Our target is DarP, the dual-action ribosomal maturation protein of Gammaproteobacteria. The site we are looking at is mostly helical surface, together with short stretches of loop.

Here is the target sequence: MSENEEPIEDDEIELVSKTQLKRESLALRDLGATLVALSDQQLKRMPLPENIAAAVSEARRIKKHGALKRQLQYLGKLLRHSDPEPIRLALERLEEGHIEDRARFHRIEQWRDRLLSEGDSALGELVAEHPAVDRQHLRQLLRKAEKERKAEKPPATARVIFKYLRQLIATD

And here is the starting binder, a nanobody of 116 residues: QLQLVESGGGLVQAGGSLRLSCTASGSAVIMGWFRQGPGKEREFVAVILVGTGITYYVDSVKGRFTISRDNAKNTLYLQMNSLKSEDTAVYYCAAKGLFNSGATYWGKGTRVTVSS

Here is the predicted structure of the unmutated complex.
């Protein structure tokens, strides 16, 4: 037997409730669309209940936009009936990881540029912060990069230095 | 806030081609194109799911339009071939990011006019 939910008799309460429910339904549809658009690696980190995970997997197989739109509406309804907050928190943590990765990338660029411009002064500070650095190897790279700069060659060794620093700093 | 800037619109004869571009200021998980013709509501044209590369098109543009993305430039494209007068519209770039639980951001639009 289908349930007919009658509106609340107070017109002010009904109007606000209808408007809020419409906004929440669209927000949950958007949340579902975000889940469907994640890479496989990102999606594995989401705390999806079994029914929601199945609906997301089905949506990812759909080839026609009209069918996808209907599946996203269904996914939004599933999200409404479950607690979406753990999923929202996991998406926020995923975004925080992207911000941290960008900040880490910037720090590596700063170290590379300082090493190239300041030489042994910056190297000494890098060793103090990251004792695992191979000083002799890095000095050889810095010398080679300086030759490339003076000869006005493409900065191939600066890229090698960046890759080395990325591996060094990733191990913390 | 995700900012979207479209370009590439203009006047073209029926049967001709145009390429629209949209540059995004930040990360998006879904990007797409919508259009609004004279006296009509905004309608879906094409979308790309960034994490999977999967694309979708409205039936009326299949085989004529191609959506693509340059990940390095964070730029979305719409290649429009075999243009018809029915394709005349303001074309809007749209994107969803991770912020604000997947809220949709819109560009200001670029006008495409297809003359007979």
């Amino acid at each position: 037997m289908s349930e007919n939910e009658e509106p609340i008799e107070d017109d002010e309460i009904e109007l606000v409730s209808k408007t809020q429910l419409k906004r929440e339904s669209l927000a949950l549809r958007d949340l579902g669309a975000t889940l469907v658009a994640l890479s496989d690696q990102q999606l594995k980190r989401m705390p999806l209940p079994e029914n929601i995970a199945a609906a997301v997997s089905e949506a990812r197989r759909i080839k026609k936009h009209g069918a996808l739109k209907r599946q996203l509406q269904y996914l939004g309804k599933l999200l409404r009936h479950s607690d979406p907050e753990p999923i929202r928190l996991a998406l926020e943590r995923l975004e925080e990881g992207h911000i941290e990765d960008r900040a880490r990338f910037h720090r590596i660029e700063q170290w590379r540029d300082r090493l190239l411009s300041e030489g042994d002064s910056a190297l000494g500070e890098l060793v103090a912060e990251h004792p695992a650095v191979d000083r002799q190897h890095l000095r050889q790279l810095l010398r080679k990069a300086e030759k490339e700069r003076k000869a006005e060659k493409p900065p191939a060794t600066a890229r090698v230095i960046f890759k080395y620093l990325r591996q060094l700093i990733a191990t913390d | 806030q995700l900012q979207l800037v479209e370009s590439g619109g203009g006047l073209v004869q029926a049967g001709g081609s145009l390429r629209l571009s949209c540059t995004a200021s930040g990360s998006a998980v879904i990007m797409g194109w919508f259009r609004q013709g004279p006296g009509k509501e905004r309608e879906f044209v094409a979308v790309i799911l960034v994490g999977t590369g999967i694309t979708y098109y409205v039936d009326s543009v299949k085989g004529r339009f191609t959506i693509s993305r340059d990940n390095a430039k964070n730029t979305l494209y719409l290649q429009m071939n075999s243009l018809k007068s029915e394709d005349t519209a303001v074309y809007y770039c749209a994107a969803k990011g991770l912020f604000n639980s997947g809220a949709t951001y819109w560009g200001k639009g670029t006008r495409v006019t297809v003359s007979s």

Numbering runs sequentially along each chain, with no antibody scheme. Every complex we discuss is a computed model, and every binding outcome is a prediction drawn from it.

At the start, binder I30, L49 and G51 gather around target A37. Binder F44 and Y56 lie near target H65, binder K96 forms a salt bridge with target D30, and binder L98 and F99 rest against target E95. We compare each design with the baseline, meaning the best binder so far.

## Design 1: L98→S

Bearing the L98→S replacement, the binder is predicted to bind less strongly. The leucine lies against target L94 and E95, whereas with serine the model cannot place the binder reliably. Serine is short and polar, so it probably cannot cover the nonpolar surface that leucine does. We keep L98.

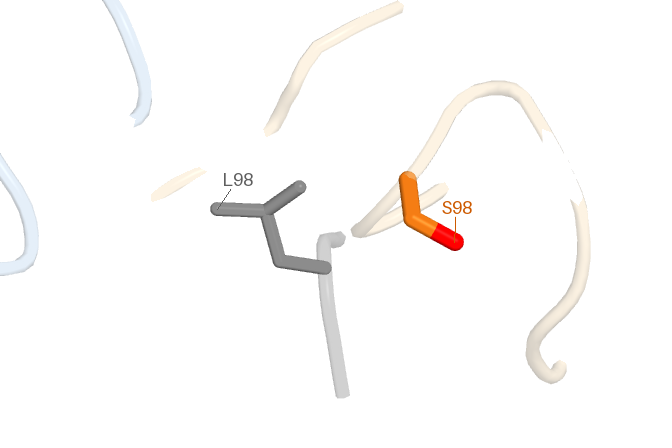
L98→S, with the old binder laid onto the new pose and no target residue near enough to draw; close-ups show old side chains in gray, new ones in orange and target residues in blue. Each close-up shows one of several predicted models, with close polar atoms joined by dashes; the discussion ignores those that don't recur across predictions.

## Design 2: V29→I, G51→L, G102→D

Grafting V29→I, G51→L and G102→D onto the baseline loosens its predicted grip. Beforehand, binder G51 makes a backbone-to-backbone hydrogen bond with target A37, while V29 grazes target T34 and A37, and G102 grazes target D30 and T34. Afterward, there is no dependable pose. Leucine may crowd that backbone contact, or aspartate may repel target D30, but we cannot separate the effects and keep none of these replacements.

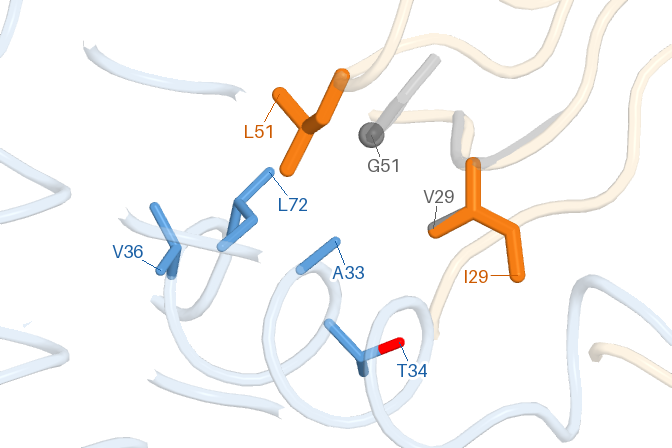
G51→L and V29→I, with the old binder laid onto the new pose beside target A33, T34, V36 and L72.

## Design 3: Y56→F

Computationally, the binder carrying Y56→F binds comparably to the baseline. Removing the hydroxyl removes a hydrogen bond to the backbone of target I62. The pose shifts, and the ring leaves target I62 and K64 but stays against K63, H65 and L68. That suggests the ring matters more than its hydroxyl. With nothing gained, tyrosine stays.

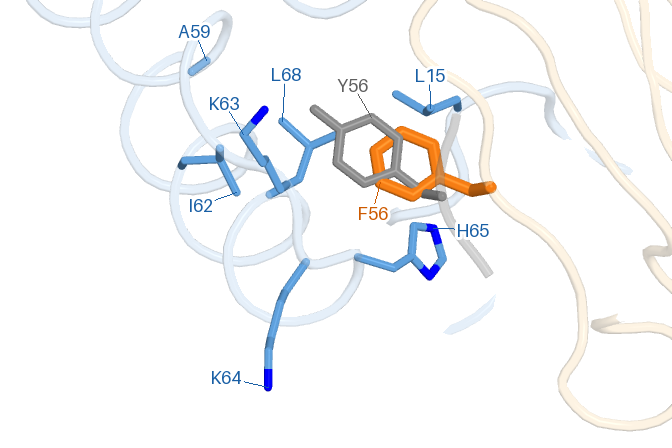
Y56→F among target residues including I62, K63, K64, H65 and L68.

## Design 4: I30→S

If we make the replacement I30→S, the binder is expected to bind less strongly. Isoleucine sits against target A33 and A37, whose methyl groups offer a small hydrophobic patch. With serine, the binder's placement becomes uncertain, plausibly because that patch has lost its nonpolar partner. I30 remains.

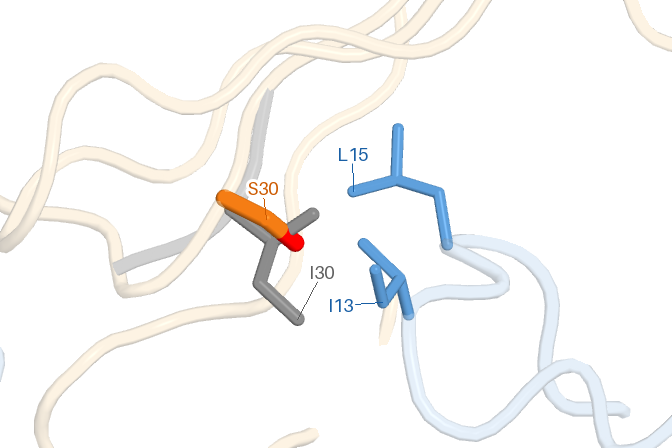
I30→S, with the old binder laid onto the new pose near target I13 and L15.

## Design 5: T52→M, Y56→W, A103→R

Bearing T52→M, Y56→W and A103→R, the binder has weaker predicted binding. In the baseline, Y56 nestles against the target stretch from I62 to L68, T52 skims target V36, A37, L38 and R60, and A103 only brushes target D30. All three side chains grow, and no convincing pose emerges. Crowding is a possible cause, though we cannot say where, and the baseline stands.

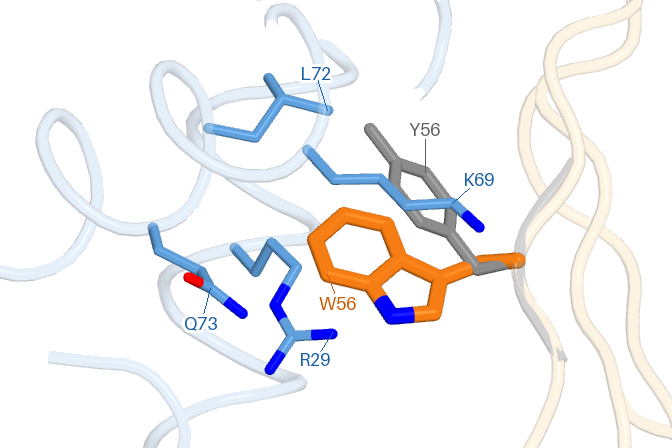
Y56→W, with the old binder laid onto the new pose beside target R29, K69, L72 and Q73.

## Design 6: L98→N

Putting L98→N into the baseline weakens its modelled hold on the target. Leucine's contact with target L94 and E95 gives way to an unsettled pose. Asparagine is closer to leucine in size than serine is, yet both fall short, which points to a need for hydrophobic character. Leucine stays again.

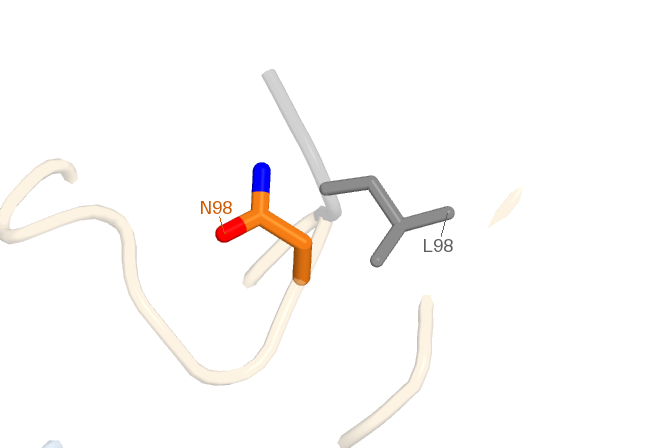
L98→N, with the old binder laid onto the new pose and no target residue close enough to show.

## Design 7: T52→S

In the computation, the binder carrying T52→S binds about as well as the baseline. Threonine only skims the target here. With serine the pose shifts, and the residue's backbone hydrogen-bonds to the backbone of target A37. So a new hydrogen bond need not bring a net gain, and we keep T52.

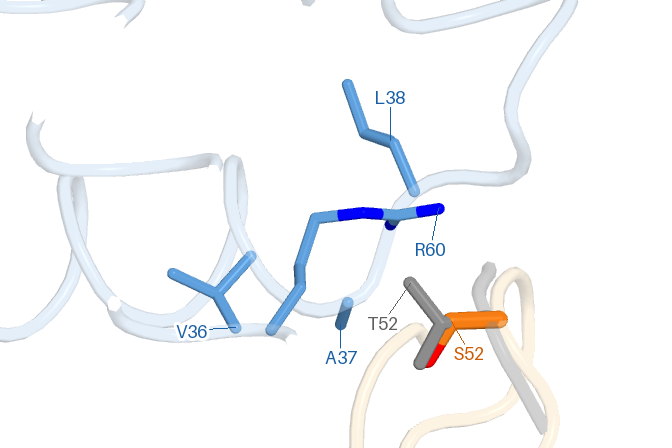
T52→S, with the old binder laid onto the new pose beside target V36, A37, L38 and R60.

## Design 8: S101→I

If we introduce S101→I, the binder is predicted to bind more strongly. Serine makes only glancing contact with target A27, D30, L31 and R88. Isoleucine settles against target D30, L31 and L91, and the likely benefit is burial of nonpolar surface against those leucines. This becomes the baseline.

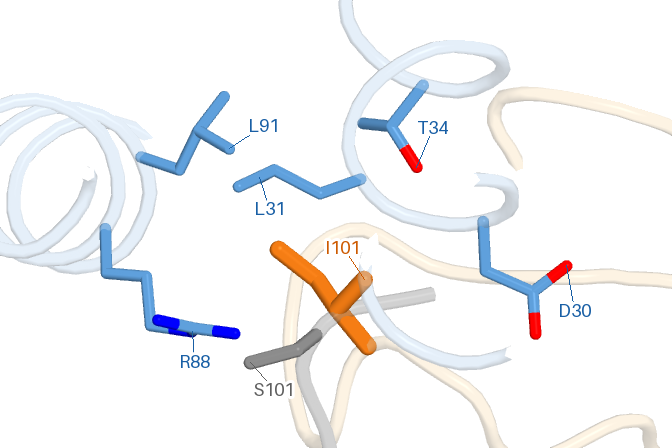
S101→I with target D30, L31, T34, R88 and L91.

## Design 9: G102→A

With the G102→A replacement, the binder is predicted to bind far less strongly. Glycine hardly reaches target D30, yet adding a methyl group leaves no trustworthy pose. The contacts do not explain so large a loss. Perhaps the binder loop relies on a backbone shape that glycine adopts most easily. G102 stays.

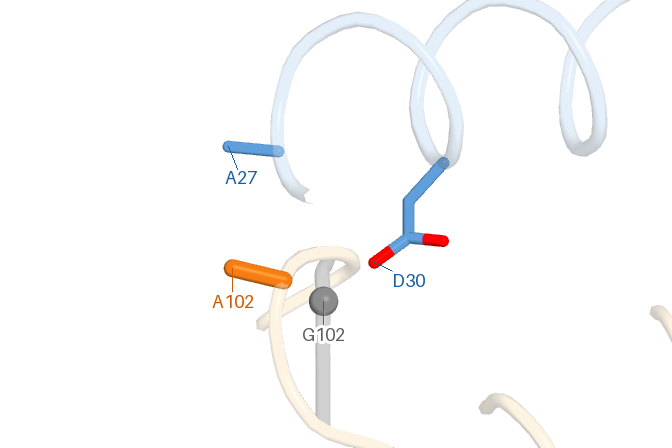
G102→A beside target A27 and D30.

## Design 10: T52→L

Grafting T52→L onto the baseline greatly loosens its predicted grip. Threonine lightly touches target V36, A37, L38 and R60, while the leucine variant cannot be placed with confidence. Leucine branches farther from the backbone than threonine does, and that shape may fit poorly here. We set it aside.

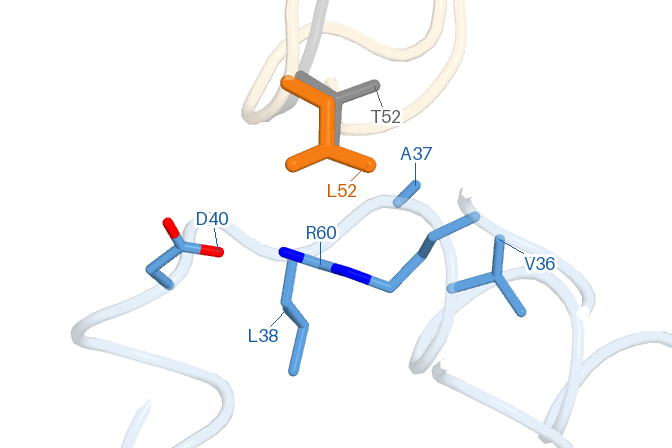
T52→L with target V36, A37, L38, D40 and R60.

## Design 11: A103→T

Computationally, the binder carrying A103→T binds on a par with the baseline. Neither residue keeps a consistent contact with the target, which probably explains the indifference. Elsewhere, binder Y56 gains packing against target I62, without a clear benefit. The baseline is unchanged.

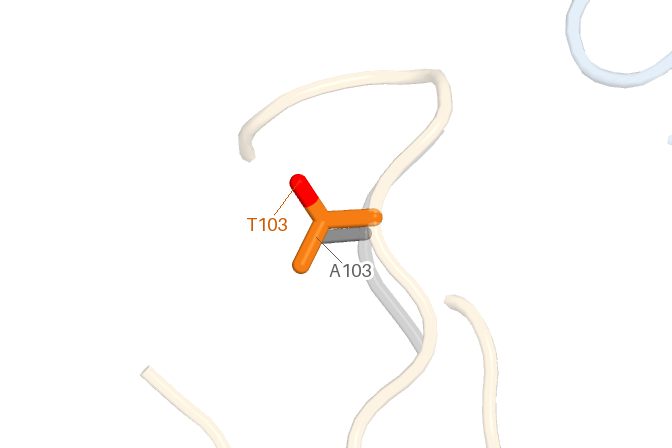
A103→T, with no target residue near enough to draw.

## Design 12: F99→S

If we make the replacement F99→S, the binder is expected to bind more strongly. Phenylalanine leans on target E95, which serine scarcely reaches. Meanwhile, binder I101 trades its contact with target L91 for one with T34. A small polar residue may suit the charged glutamate's surroundings better, or it may let the binder loop settle differently. We carry S99 forward alongside I101.

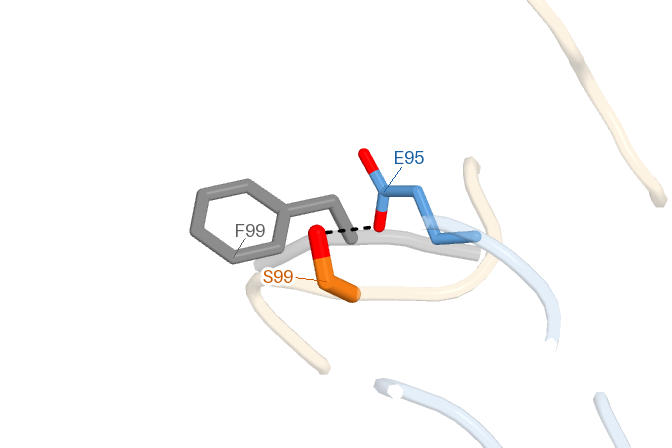
F99→S next to target E95.

## Design 13: T52→I

Bearing T52→I, the binder has essentially unchanged predicted strength. Isoleucine rests against target R60, which threonine only grazes. Like threonine, it branches close to the backbone, which may be why it is tolerated where leucine, on an earlier baseline, is not. Still, the added contact brings no clear gain, and the baseline keeps T52.

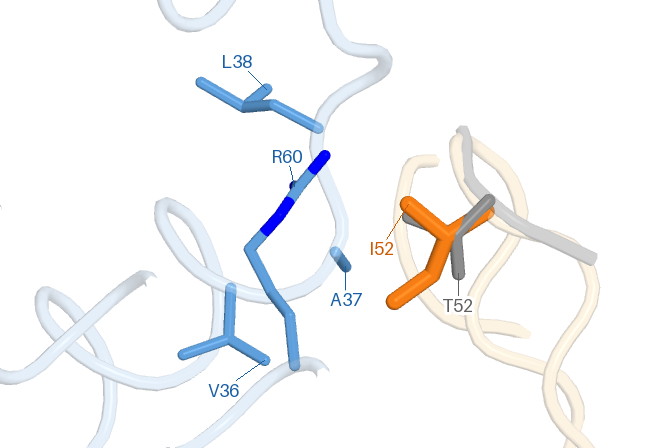
T52→I with target V36, A37, L38 and R60.

## Design 14: V29→N, T52→I, I54→N

Adding V29→N, T52→I and I54→N to the baseline improves its predicted grip. The old residues all make marginal contact. Now binder N29 hydrogen-bonds to the backbone of target T34, and binder N54 to that of target R60. Binder I52 lies against R60 and pairs its backbone with that of target A37. Farther off, binder L98 gains a backbone hydrogen bond to target E95.

Asparagine's amide is well suited to exposed backbone groups. Since T52→I alone is neutral, the asparagines probably contribute, but we cannot divide the credit or exclude cooperation with I52. All three enter the baseline.

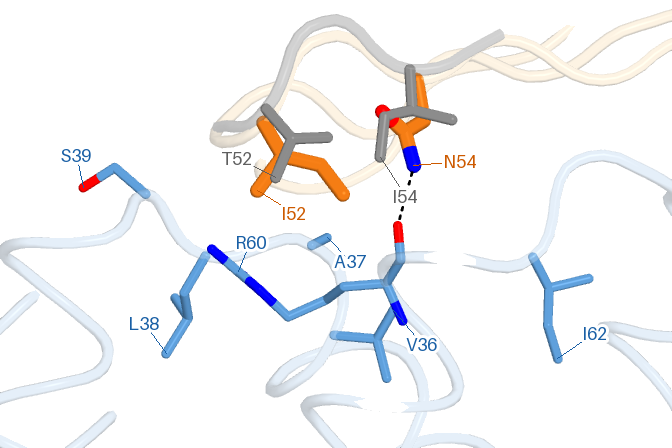
T52→I and I54→N with target V36, A37, L38, S39, R60 and I62.

## Design 15: N54→D

Computationally, the binder carrying N54→D binds much less well than the baseline. Asparagine hydrogen-bonds to the backbone of target R60, and with aspartate the pose is no longer well defined. You might expect an acid to suit a nearby arginine, but the partner here is the backbone. Aspartate cannot donate a hydrogen bond to a carbonyl, and its charge may be costly to bury. We keep N54.

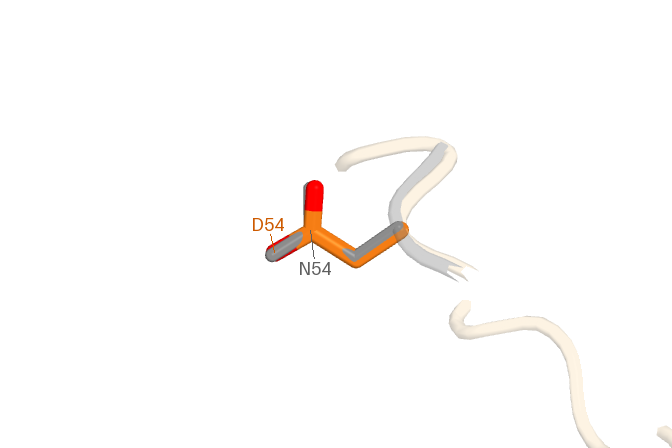
N54→D, with the old binder laid onto the new pose and no target residue within drawing range.

## Design 16: S99→F, I101→L, G102→L

If we combine S99→F, I101→L and G102→L, the binder is predicted to bind less strongly. In the current baseline, S99 touches target E92 and hydrogen-bonds to E95 through both backbone and side chain, while phenylalanine offers only packing against E95. Binder L101 keeps target L31 and T34 but loses D30, and binder L102 reaches target R23 and A27.

Elsewhere, the hydrogen bonds of binder N29, I52 and L98 disappear. The new packing apparently fails to repay those losses, though no single replacement can be blamed. The baseline stands.

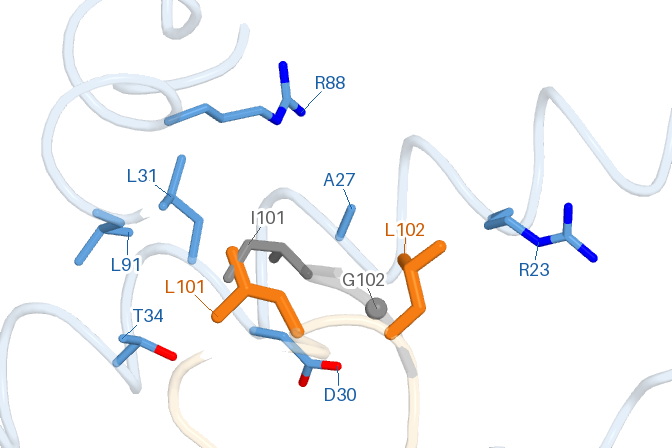
I101→L and G102→L with target R23, A27, D30, L31, T34, R88 and L91.

## What the target asks of a binder

The best binder overall is design 14, carrying V29→N, T52→I, I54→N, F99→S and S101→I, and its predicted binding is far better than that of the start.

Here is its sequence: QLQLVESGGGLVQAGGSLRLSCTASGSANIMGWFRQGPGKEREFVAVILVGIGNTYYVDSVKGRFTISRDNAKNTLYLQMNSLKSEDTAVYYCAAKGLSNIGATYWGKGTRVTVSS

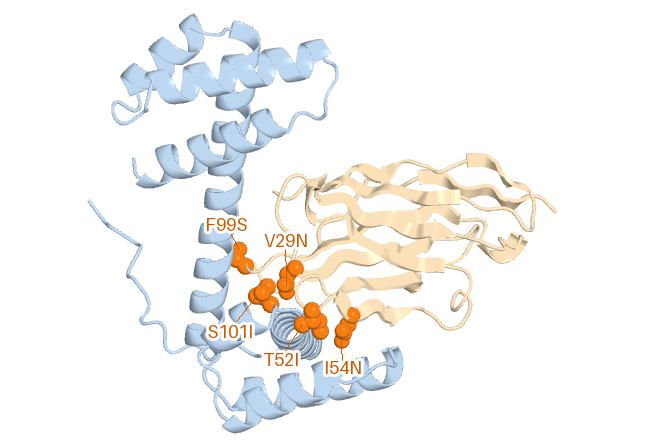
The whole final complex, with the target in pale blue, the binder in pale orange and the side chains that differ from the start as orange spheres.

The predictions favor hydrophobic binder side chains at I30, against target A33 and A37, at L98, against target L94 and E95, and at I101, against target D30, L31 and T34. At binder position 56, either tyrosine or phenylalanine serves beside target H65 and L68. Binder S27, F44 and L49 meet target H98, H65 and A37 respectively, and binder K96 keeps its salt bridge to target D30, though no design tests these four.

Around that packing, the models favor hydrogen bonds to the target's backbone, from asparagines at binder positions 29 and 54 and from the main chain at 51 and 52. They also prefer serine to phenylalanine at binder position 99, beside target E92 and E95.

As for what to avoid in the binder, the predictions argue against serine at 30, small polar residues at 98, leucine at 52 and aspartate at 54. They favor leaving glycine at 102 and, less certainly, at 51, which is replaced only in combination.